# Shaping a minibinder against an Actinomadura DUF4439 protein

The target is a DUF4439 domain-containing protein from Actinomadura, and the sequence shown may be a single domain of it. The binding site spans several helices and their neighboring loops, mixing aromatic and aliphatic side chains with charged ones. All structures and binding effects described here are computed, and none has been measured.

Target sequence: MTAPSAATGKGTMVRIARDIVERAGVDVPALIAALTDAARAELSDFYRYGVLAAHPLAGMDGPLRQIVQDVRTEDRHHFDALAARICELEGRLPDDLFGFVRPAPPPSAADPVAELLVAERRAIETYTRLCERTAGRDHRTHDLVRALLNEELEHRAWFAEYAGIDSGAEPRFRAGFRGRSPYLPRTGPEPSA

Starting binder, 82 residues: MSRRYRRLLRRRARRFRRRNPDESELIDFFLPIGLEWIRNAEEFAREYNPDFDAEDVEEFFDELFSPEDEDFLIRIIRRVMR

Predicted starting complex, target first:
Amino acid sequence: MTAPSAATGKGTMVRIARDIVERAGVDVPALIAALTDAARAELSDFYRYGVLAAHPLAGMDGPLRQIVQDVRTEDRHHFDALAARICELEGRLPDDLFGFVRPAPPPSAADPVAELLVAERRAIETYTRLCERTAGRDHRTHDLVRALLNEELEHRAWFAEYAGIDSGAEPRFRAGFRGRSPYLPRTGPEPSA
Amino acid sequence: MSRRYRRLLRRRARRFRRRNPDESELIDFFLPIGLEWIRNAEEFAREYNPDFDAEDVEEFFDELFSPEDEDFLIRIIRRVMR
């Protein structure tokens, strides 16, 4: 175990969080790298979904646009929660984070739901692996990434229902995930009610 | 084309600088990113509608670049620039 006195600015709280996780046998630098990759993906999705939602003629009807805007709101909160946990573990966000906020527009404007479903599947895979990596070891990160996994599963369900893939013949818009993460700020009743 | 968006973005930037005079370098970092985001979104809009007219420029800008999005991007920039 490295000398914990190096963490002077937030000493007690930051040291305690990292010490617990290291004592449980977690490779903390590798965990920070995986959390950082998840944060990059959240920022990339935030931008891509913003481009899709901003265009009134992109083939999105009102219900799909509302789903996308609800997802974007949660993606902002996902990024903030990931960034906070990275900081608690004594990591830093990299300078090149904005290198991926300039994606090309989606290649198929005729099927934006397919693009959204691919992105949600990737997010589900990411948080599934983070859950496996942290289960029984890093309880605080595990609680966070379980909440994020549940929200990404709900996002996929909204898009799949909209597309008629998993149920019903007609798409439906649904309110956001009801089991809000304890790590995410309250969004207010207007979008969720 | 991008002149209208530049004007709108500059107006928000001036407001931010006035309210946060010791953080003006954040806006200098953000402006080229924001312009790139808007340019990409406008290019996408024309793919769907070649007759897309910028008459609704302010409305399109506000939807693409809401105050909540701006606040979020500024938070990210603060974290990165530290």
């Amino acid at each position: 175990m490295t000398a914990p006195s190096a963490a002077t600015g937030k000493g007690t709280m930051v040291r305690i969080a990292r010490d617990i996780v290291e004592r449980a046998g977690v490779d903390v630098p590798a965990l920070i790298a995986a959390l950082t990759d998840a944060a990059r993906a959240e920022l990339s999705d935030f931008y891509r979904y913003g481009v899709l939602a901003a265009h009134p003629l992109a083939g999105m009807d009102g219900p799909l646009r509302q789903i996308v805007q609800d997802v974007r709101t949660e993606d902002r909160h996902h990024f903030d929660a990931l960034a906070a946990r990275i900081c608690e573990l004594e990591g830093r966000l990299p300078d090149d984070l904005f290198g991926f906020v300039r994606p090309a527009p989606p290649p198929s404007a005729a099927d934006p739901v397919a693009e959204l479903l691919v992105a949600e599947r990737r997010a589900i895979e990411t948080y599934t692996r983070l859950c496996e990596r942290t289960a029984g070891r890093d309880h605080r990160t595990h609680d966070l990434v379980r909440a994020l996994l549940n929200e990404e599963l709900e996002h996929r369900a909204w898009f799949a229902e909209y597309a008629g893939i998993d149920s019903g013949a007609e798409p439906r818009f649904r309110a956001g995930f009801r089991g809000r993460s304890p790590y995410l700020p309250r969004t207010g009743p207007e979008p969720s009610a | 084309m991008s002149r209208r968006y530049r004007r709108l973005l500059r107006r928000r930037a001036r407001r931010f600088r006035r309210r946060n005079p010791d953080e003006s370098e954040l806006i200098d970092f953000f402006l080229p990113i924001g312009l790139e985001w808007i340019r990409n979104a406008e290019e996408f809009a024309r793919e769907y509608n070649p007759d897309f007219d910028a008459e609704d420029v302010e409305e399109f800008f506000d939807e693409l670049f809401s105050p909540e999005d701006e606040d979020f991007l500024i938070r990210i920039i603060r974290r990165v620039m530290r």

In the starting model, the binder's helix 2 runs from target F98 past Y47 to V51, helix 3 touches target A54, and helix 4 covers target L43, F46 and F79. Each candidate is built from, and compared with, the best design so far, called the template.

## 1. What does D62R/I77R do?

Prediction: The pair is severely damaging, and the template stays.

Binder D62, in helix 3, has no stable contact, while I77, in helix 4, rests against target F98. The model cannot place the mutant reliably. A charged arginine may be a poor substitute for that greasy contact, though the charge reversal at 62 could also contribute.

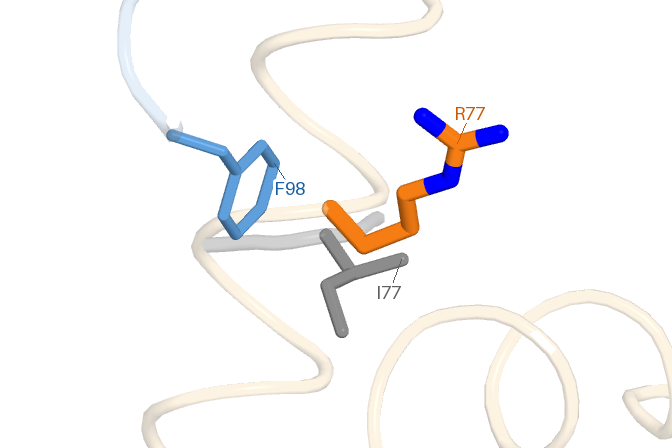
I77R beside target F98, with the variant's new side chain in orange, the old one in gray and target residues in blue. Dashes in these pictures mark polar contacts in a single prediction; the text counts only contacts that most of the models share.

## 2. How does A41L/E47D compare?

Prediction: It is inferior by the score and is set aside.

In helix 2, binder A41 grazes target V51, and the larger leucine only brushes V51 and Y47. Neither acid at binder position 47 holds a contact. Elsewhere the binder loses touch with target L52, H55 and L57, so the extra bulk may disturb how the helix sits.

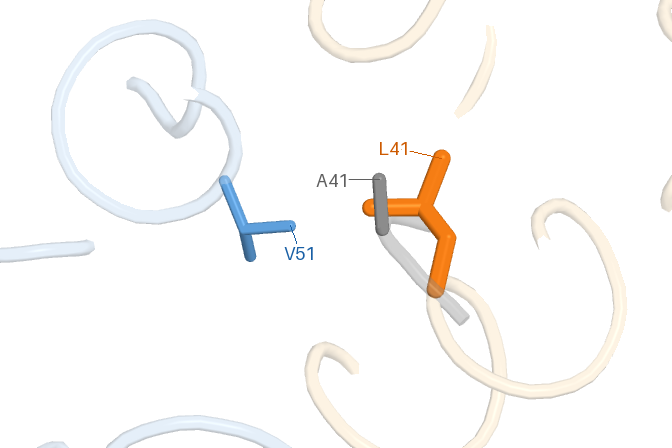
A41L next to target V51.

## 3. What follows from L64F/F72Y?

Prediction: Binding is expected to weaken, so the template is unchanged.

In helix 3, binder F64 adds target G50 to the leucine's contact with V51. In helix 4, F72 nestles among target L43, F46, R76 and F79. Tyrosine keeps R76 and hydrogen-bonds to target D80 but leaves the hydrophobic residues, a trade that probably costs more than it returns.

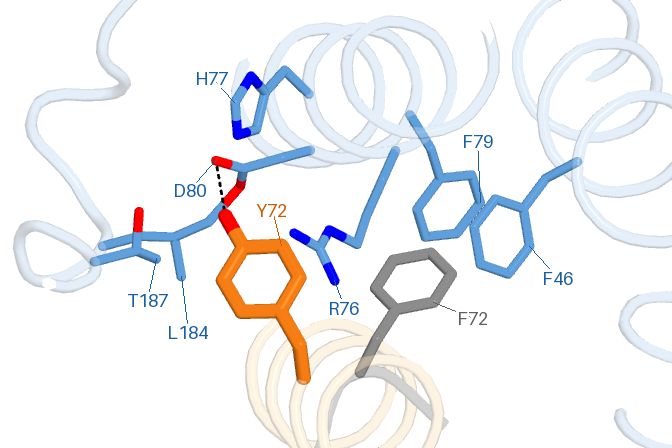
F72Y with target residues including F46, R76, F79 and D80.

## 4. Where does I33T/W37D lead?

Prediction: This candidate is far less likely to bind, by the model, and is dropped.

Both positions lie in helix 2, where binder I33 meets target F98 and W37 lies against target F46, Y47 and V101. No dependable complex emerges for the mutant. Small polar side chains plausibly leave this hydrophobic surface uncovered, and aspartate would be costly to bury.

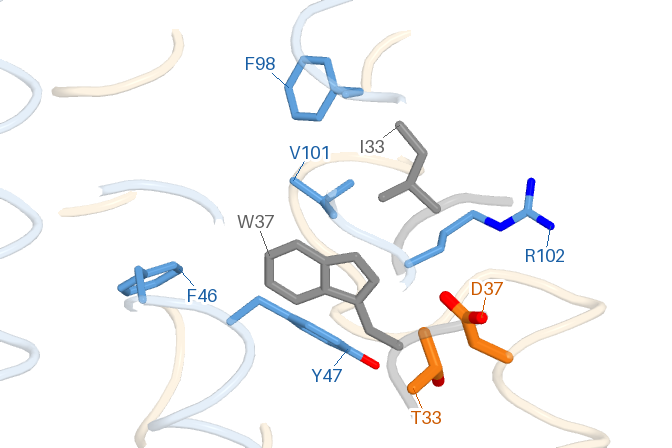
W37D and I33T, laid onto the template's pose, near target F46, Y47, F98 and V101.

## 5. What is the effect of A45S/L73E?

Prediction: The mutations are expected to weaken binding sharply, and neither is kept.

Binder A45, in helix 2, touches target H55 and hydrogen-bonds to it through the backbone. L73, in helix 4, only skims target F46 and F98. The mutant's placement is uncertain. A charge beside those rings may be unfavorable, or the leucine may support the binder's own fold.

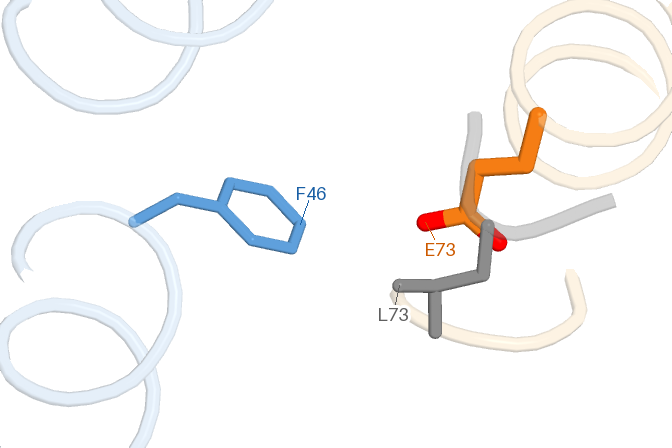
L73E, laid onto the template's pose, near target F46.

## 6. How does N40W/F72I fare?

Prediction: It is greatly inferior by the score, leaving the template in place.

Binder N40, in helix 2, sits just within reach of target Y47, R102 and P103, while F72 occupies the patch around target F46 and F79. The model finds no convincing arrangement for the mutant. Tryptophan might crowd its neighbors, and the shorter, branched isoleucine might fill the patch poorly.

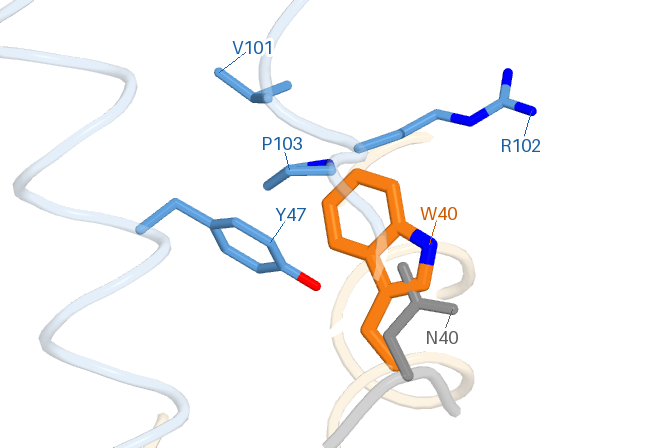
N40W, laid onto the template's pose, with target Y47, V101, R102 and P103.

## 7. What happens with F72K/R82E?

Prediction: The combination is highly damaging and goes no further.

Lysine puts a positive charge where the binder's ring meets hydrophobic residues and target R76. The terminal binder R82 hydrogen-bonds to target R92 through its backbone, which glutamate could also do in principle. That makes lysine the likelier culprit, but there is no trustworthy mutant structure to check.

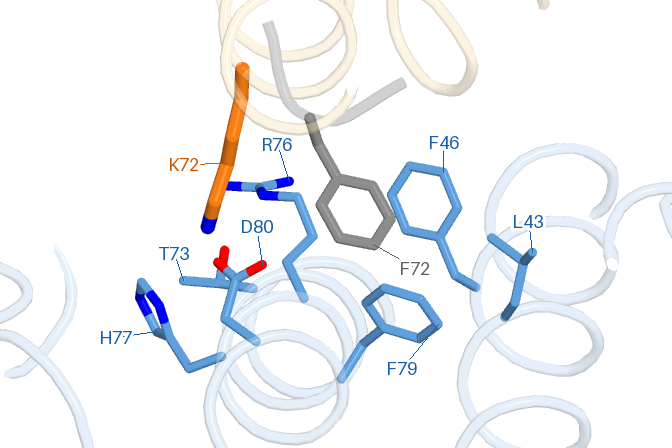
F72K, laid onto the template's pose, among target residues including L43, F46, R76 and F79.

## 8. What does E47V/I77V change?

Prediction: Binding is expected to strengthen, and this candidate becomes the template.

Binder E47 has no lasting partner, whereas V47 settles against target P105, P106 and A109. V77 preserves the isoleucine's contact with target F98, and binder F44 picks up target P103. The gain probably comes from a nonpolar side chain meeting the proline-rich loop, although neither mutation is tested alone.

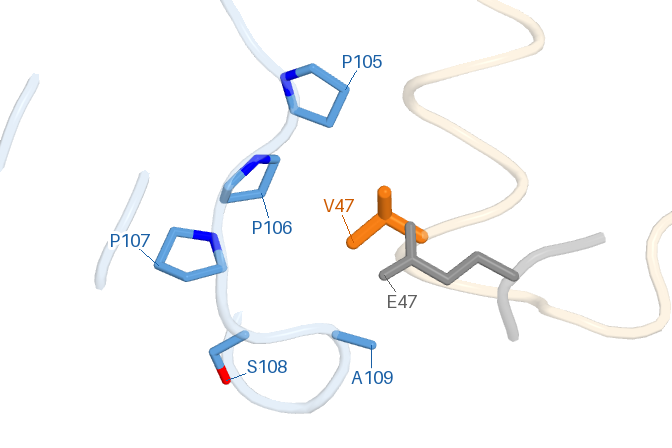
E47V along the target loop from P105 to A109.

## 9. How does the model judge F52Y/F60V?

Prediction: The mutant is less likely to bind, so the template carries on.

In a binder loop, Y52 reaches target L57, where F52 had no regular contact. In helix 3, V60 exchanges the phenylalanine's contact with target A54 for P56 and L57. Meanwhile binder W37 loses target L43 and F44 loses target P105. The new contacts may come at the expense of helix 2's fit.

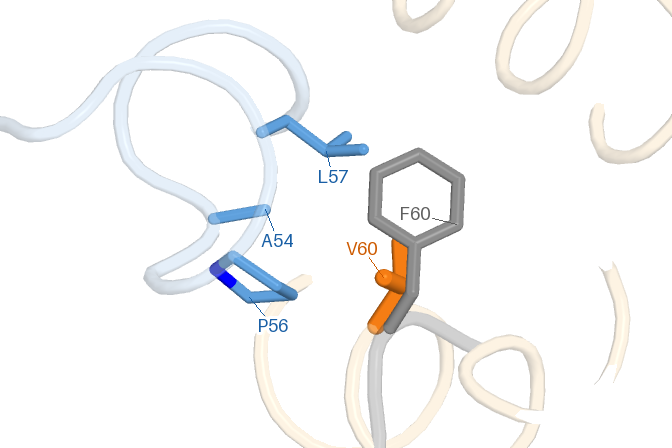
F60V with target A54, P56 and L57.

## 10. What comes of L26V/W37Y?

Prediction: The pair is advantageous, and both mutations enter the template.

Position 26, in helix 2, makes no consistent target contact with either side chain. Binder Y37 retains the tryptophan's packing and backbone hydrogen bond with target Y47, but trades target L43 and F98 for F100 and V101. Binder E36 gains target V101 and a salt bridge to R102. The smaller ring may let the helix settle closer to this stretch.

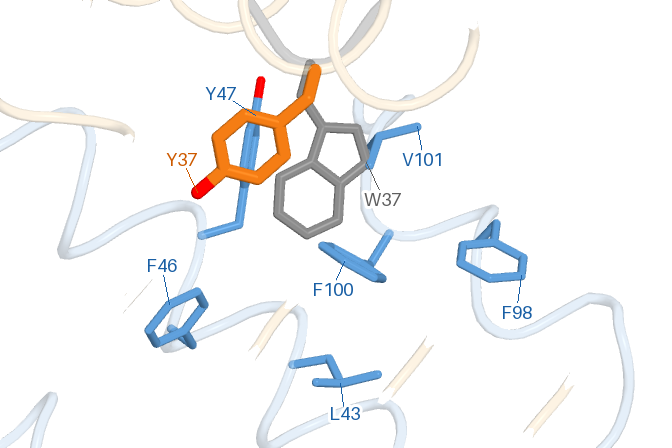
W37Y with target L43, F46, Y47, F98, F100 and V101.

## 11. How does F44L/R79L perform?

Prediction: This candidate is superior by the score and takes over as the template.

Binder F44 touches target Y47, R48, V51 and the loop from P103 to P106, whereas leucine keeps just R48, V51 and P106. In helix 4, L79 holds target L93 but gives up the arginine's contact with A83. Binder Y48 gains target A110.

The shrinking contacts do not explain the result well. Leucine may fit more comfortably at 44, or make a better nonpolar partner for target L93.

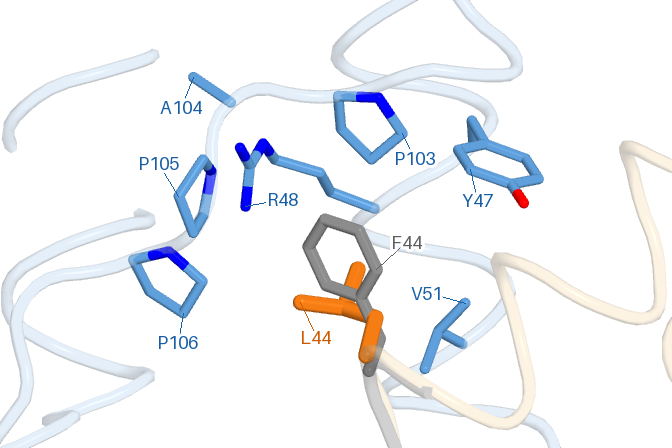
F44L amid target Y47, R48, V51 and P103 to P106.

## 12. What does F29K/L44I bring?

Prediction: Binding is expected to weaken greatly, and the template is retained.

Binder F29, in helix 2, leans on target F98, a contact lysine does not maintain. I44 keeps target V51 but swaps R48 and P106 for P103. Binder E36, Y37 and N40 also lose contacts with target F100 or V101, suggesting that the helix loosens between the two mutations.

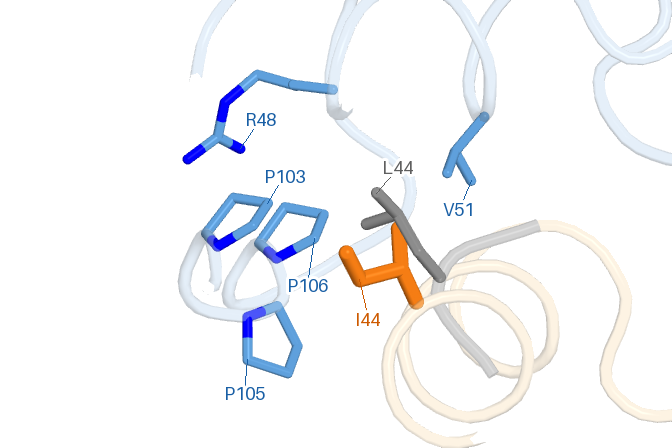
L44I with target R48, V51, P103, P105 and P106.

## 13. What about Y48N/N49V?

Prediction: The model makes binding much less likely, and the candidate is discarded.

Late in helix 2, binder Y48 contacts target L52, L57, P106, A110 and E115, also hydrogen-bonding to E115. Asparagine merely grazes L57. Loop position 49 has only glancing contacts before and after. The binder shifts, and its I33 parts from target F98, consistent with the tyrosine acting as an anchor.

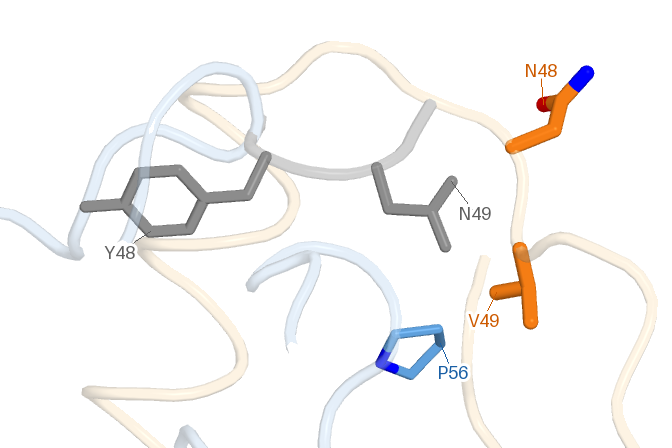
Y48N and N49V near target P56, with the old binder laid onto the new pose.

## 14. Where does L44I/F72L stand?

Prediction: It is far inferior by the score, so the template stays.

Binder I44 holds only target V51. L72 touches the same target residues as phenylalanine, though perhaps less snugly. Binder Y48 loses target A110 and E115, and D69 loses its salt bridge to target R76. L44I also appears in candidate 12, casting suspicion on isoleucine's branching near the backbone, but each time it has a companion mutation.

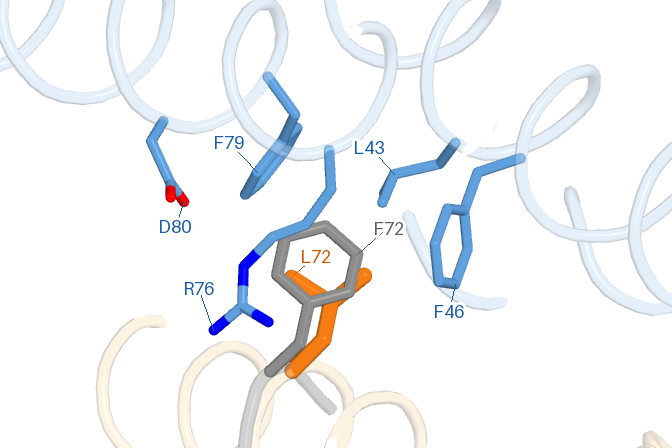
F72L among target L43, F46, R76, F79 and D80.

## 15. What results from I33R/L64V?

Prediction: These mutations are strongly damaging and are not carried forward.

Binder R33 still reaches target F98, but F29 loses that ring and E36 stops packing against target V101 and R102. V64 leaves target G50 and only brushes A54. A new salt bridge from binder E43 to target R102 does not compensate. The long, charged arginine may unsettle the cluster around F98.

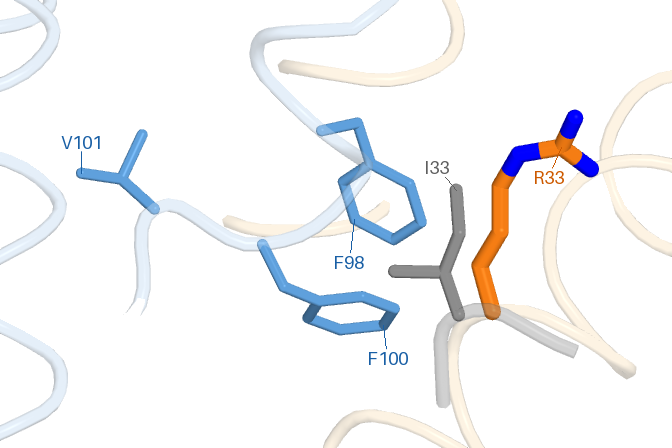
I33R beside target F98, F100 and V101.

## 16. How does F72Y/I76P turn out?

Prediction: Binding is expected to be much weaker, and the template is kept.

Binder I76 sits against target L43, F79 and F98, a helical turn from F72. The model cannot settle on a complex for the mutant. Proline lacks the backbone NH that helices rely on and may distort helix 4, adding to any cost of the tyrosine seen in candidate 3.

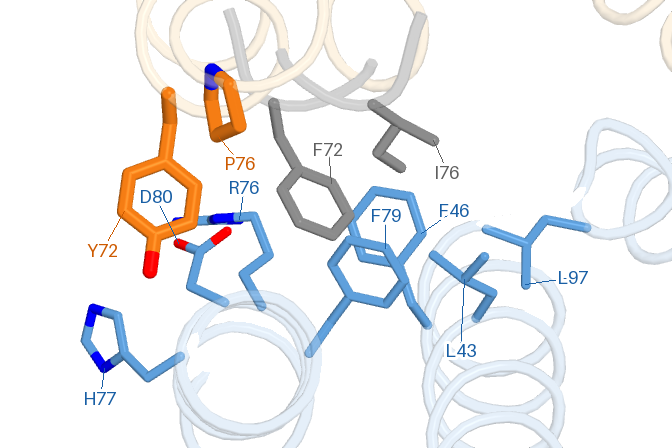
F72Y and I76P, laid onto the template's pose, near target residues including L43, F46, R76 and F79.

## 17. What does A41M/F60Y do?

Prediction: The pair is heavily damaging and is left out.

In the template, binder A41 touches target Y47 and hydrogen-bonds to it through the backbone. Methionine extends to target G50 and V51 but loses that bond, as does binder Y37. Y60 moves from target A54 to P56. As with leucine in candidate 2, bulk at 41 may hold the helix out of position.

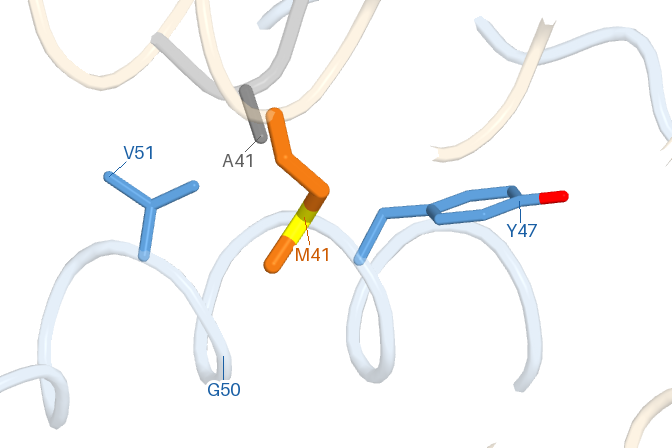
M41, from A41M, against target Y47, G50 and V51.

## What this target wants from a binder

The best design is candidate 11, carrying L26V/W37Y/F44L/E47V/I77V/R79L. It is far superior to the start by the score, and the model is confident in its interface.

Final binder: MSRRYRRLLRRRARRFRRRNPDESEVIDFFLPIGLEYIRNAEELARVYNPDFDAEDVEEFFDELFSPEDEDFLIRIVRLVMR

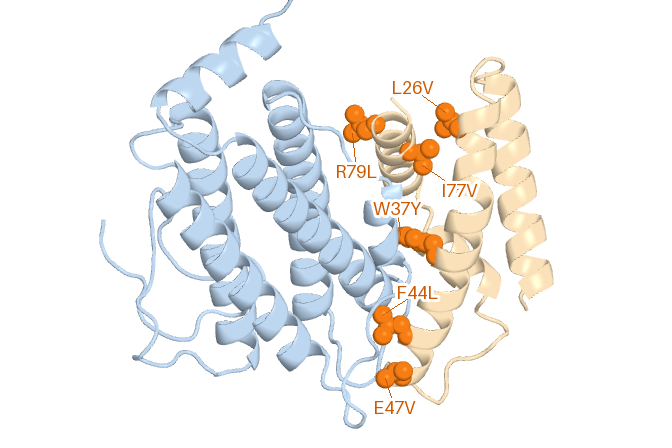
The final complex, with the target in pale blue, the binder in pale orange and side chains that differ from the start as orange spheres.

Because mutations come in pairs, single-position preferences are inferences. The predictions favor hydrophobic cover for two neighboring target patches: binder F29, I33, I76, V77 and V80 around target F98, and binder F72 with I76 against target L43, F46 and F79. Every candidate that replaces F72 fares worse.

Along helix 2, they favor tyrosine at 37 and a small alanine at 41 beside target Y47, leucine at 44 and valine at 47 against target P106, and tyrosine at 48 reaching target E115. Binder F60 by target A54 and L79 by target L93 extend the nonpolar surface. Charge fits around the edges, where binder E36 pairs with target R102, D69 with target R72 and R76, and R75 with target D80.

The predictions argue against charges on the hydrophobic face, bulk at 40 or 41, isoleucine at 44, a small side chain at 48 and proline within helix 4. They favor a good fit across the whole site over extra contacts at any one position.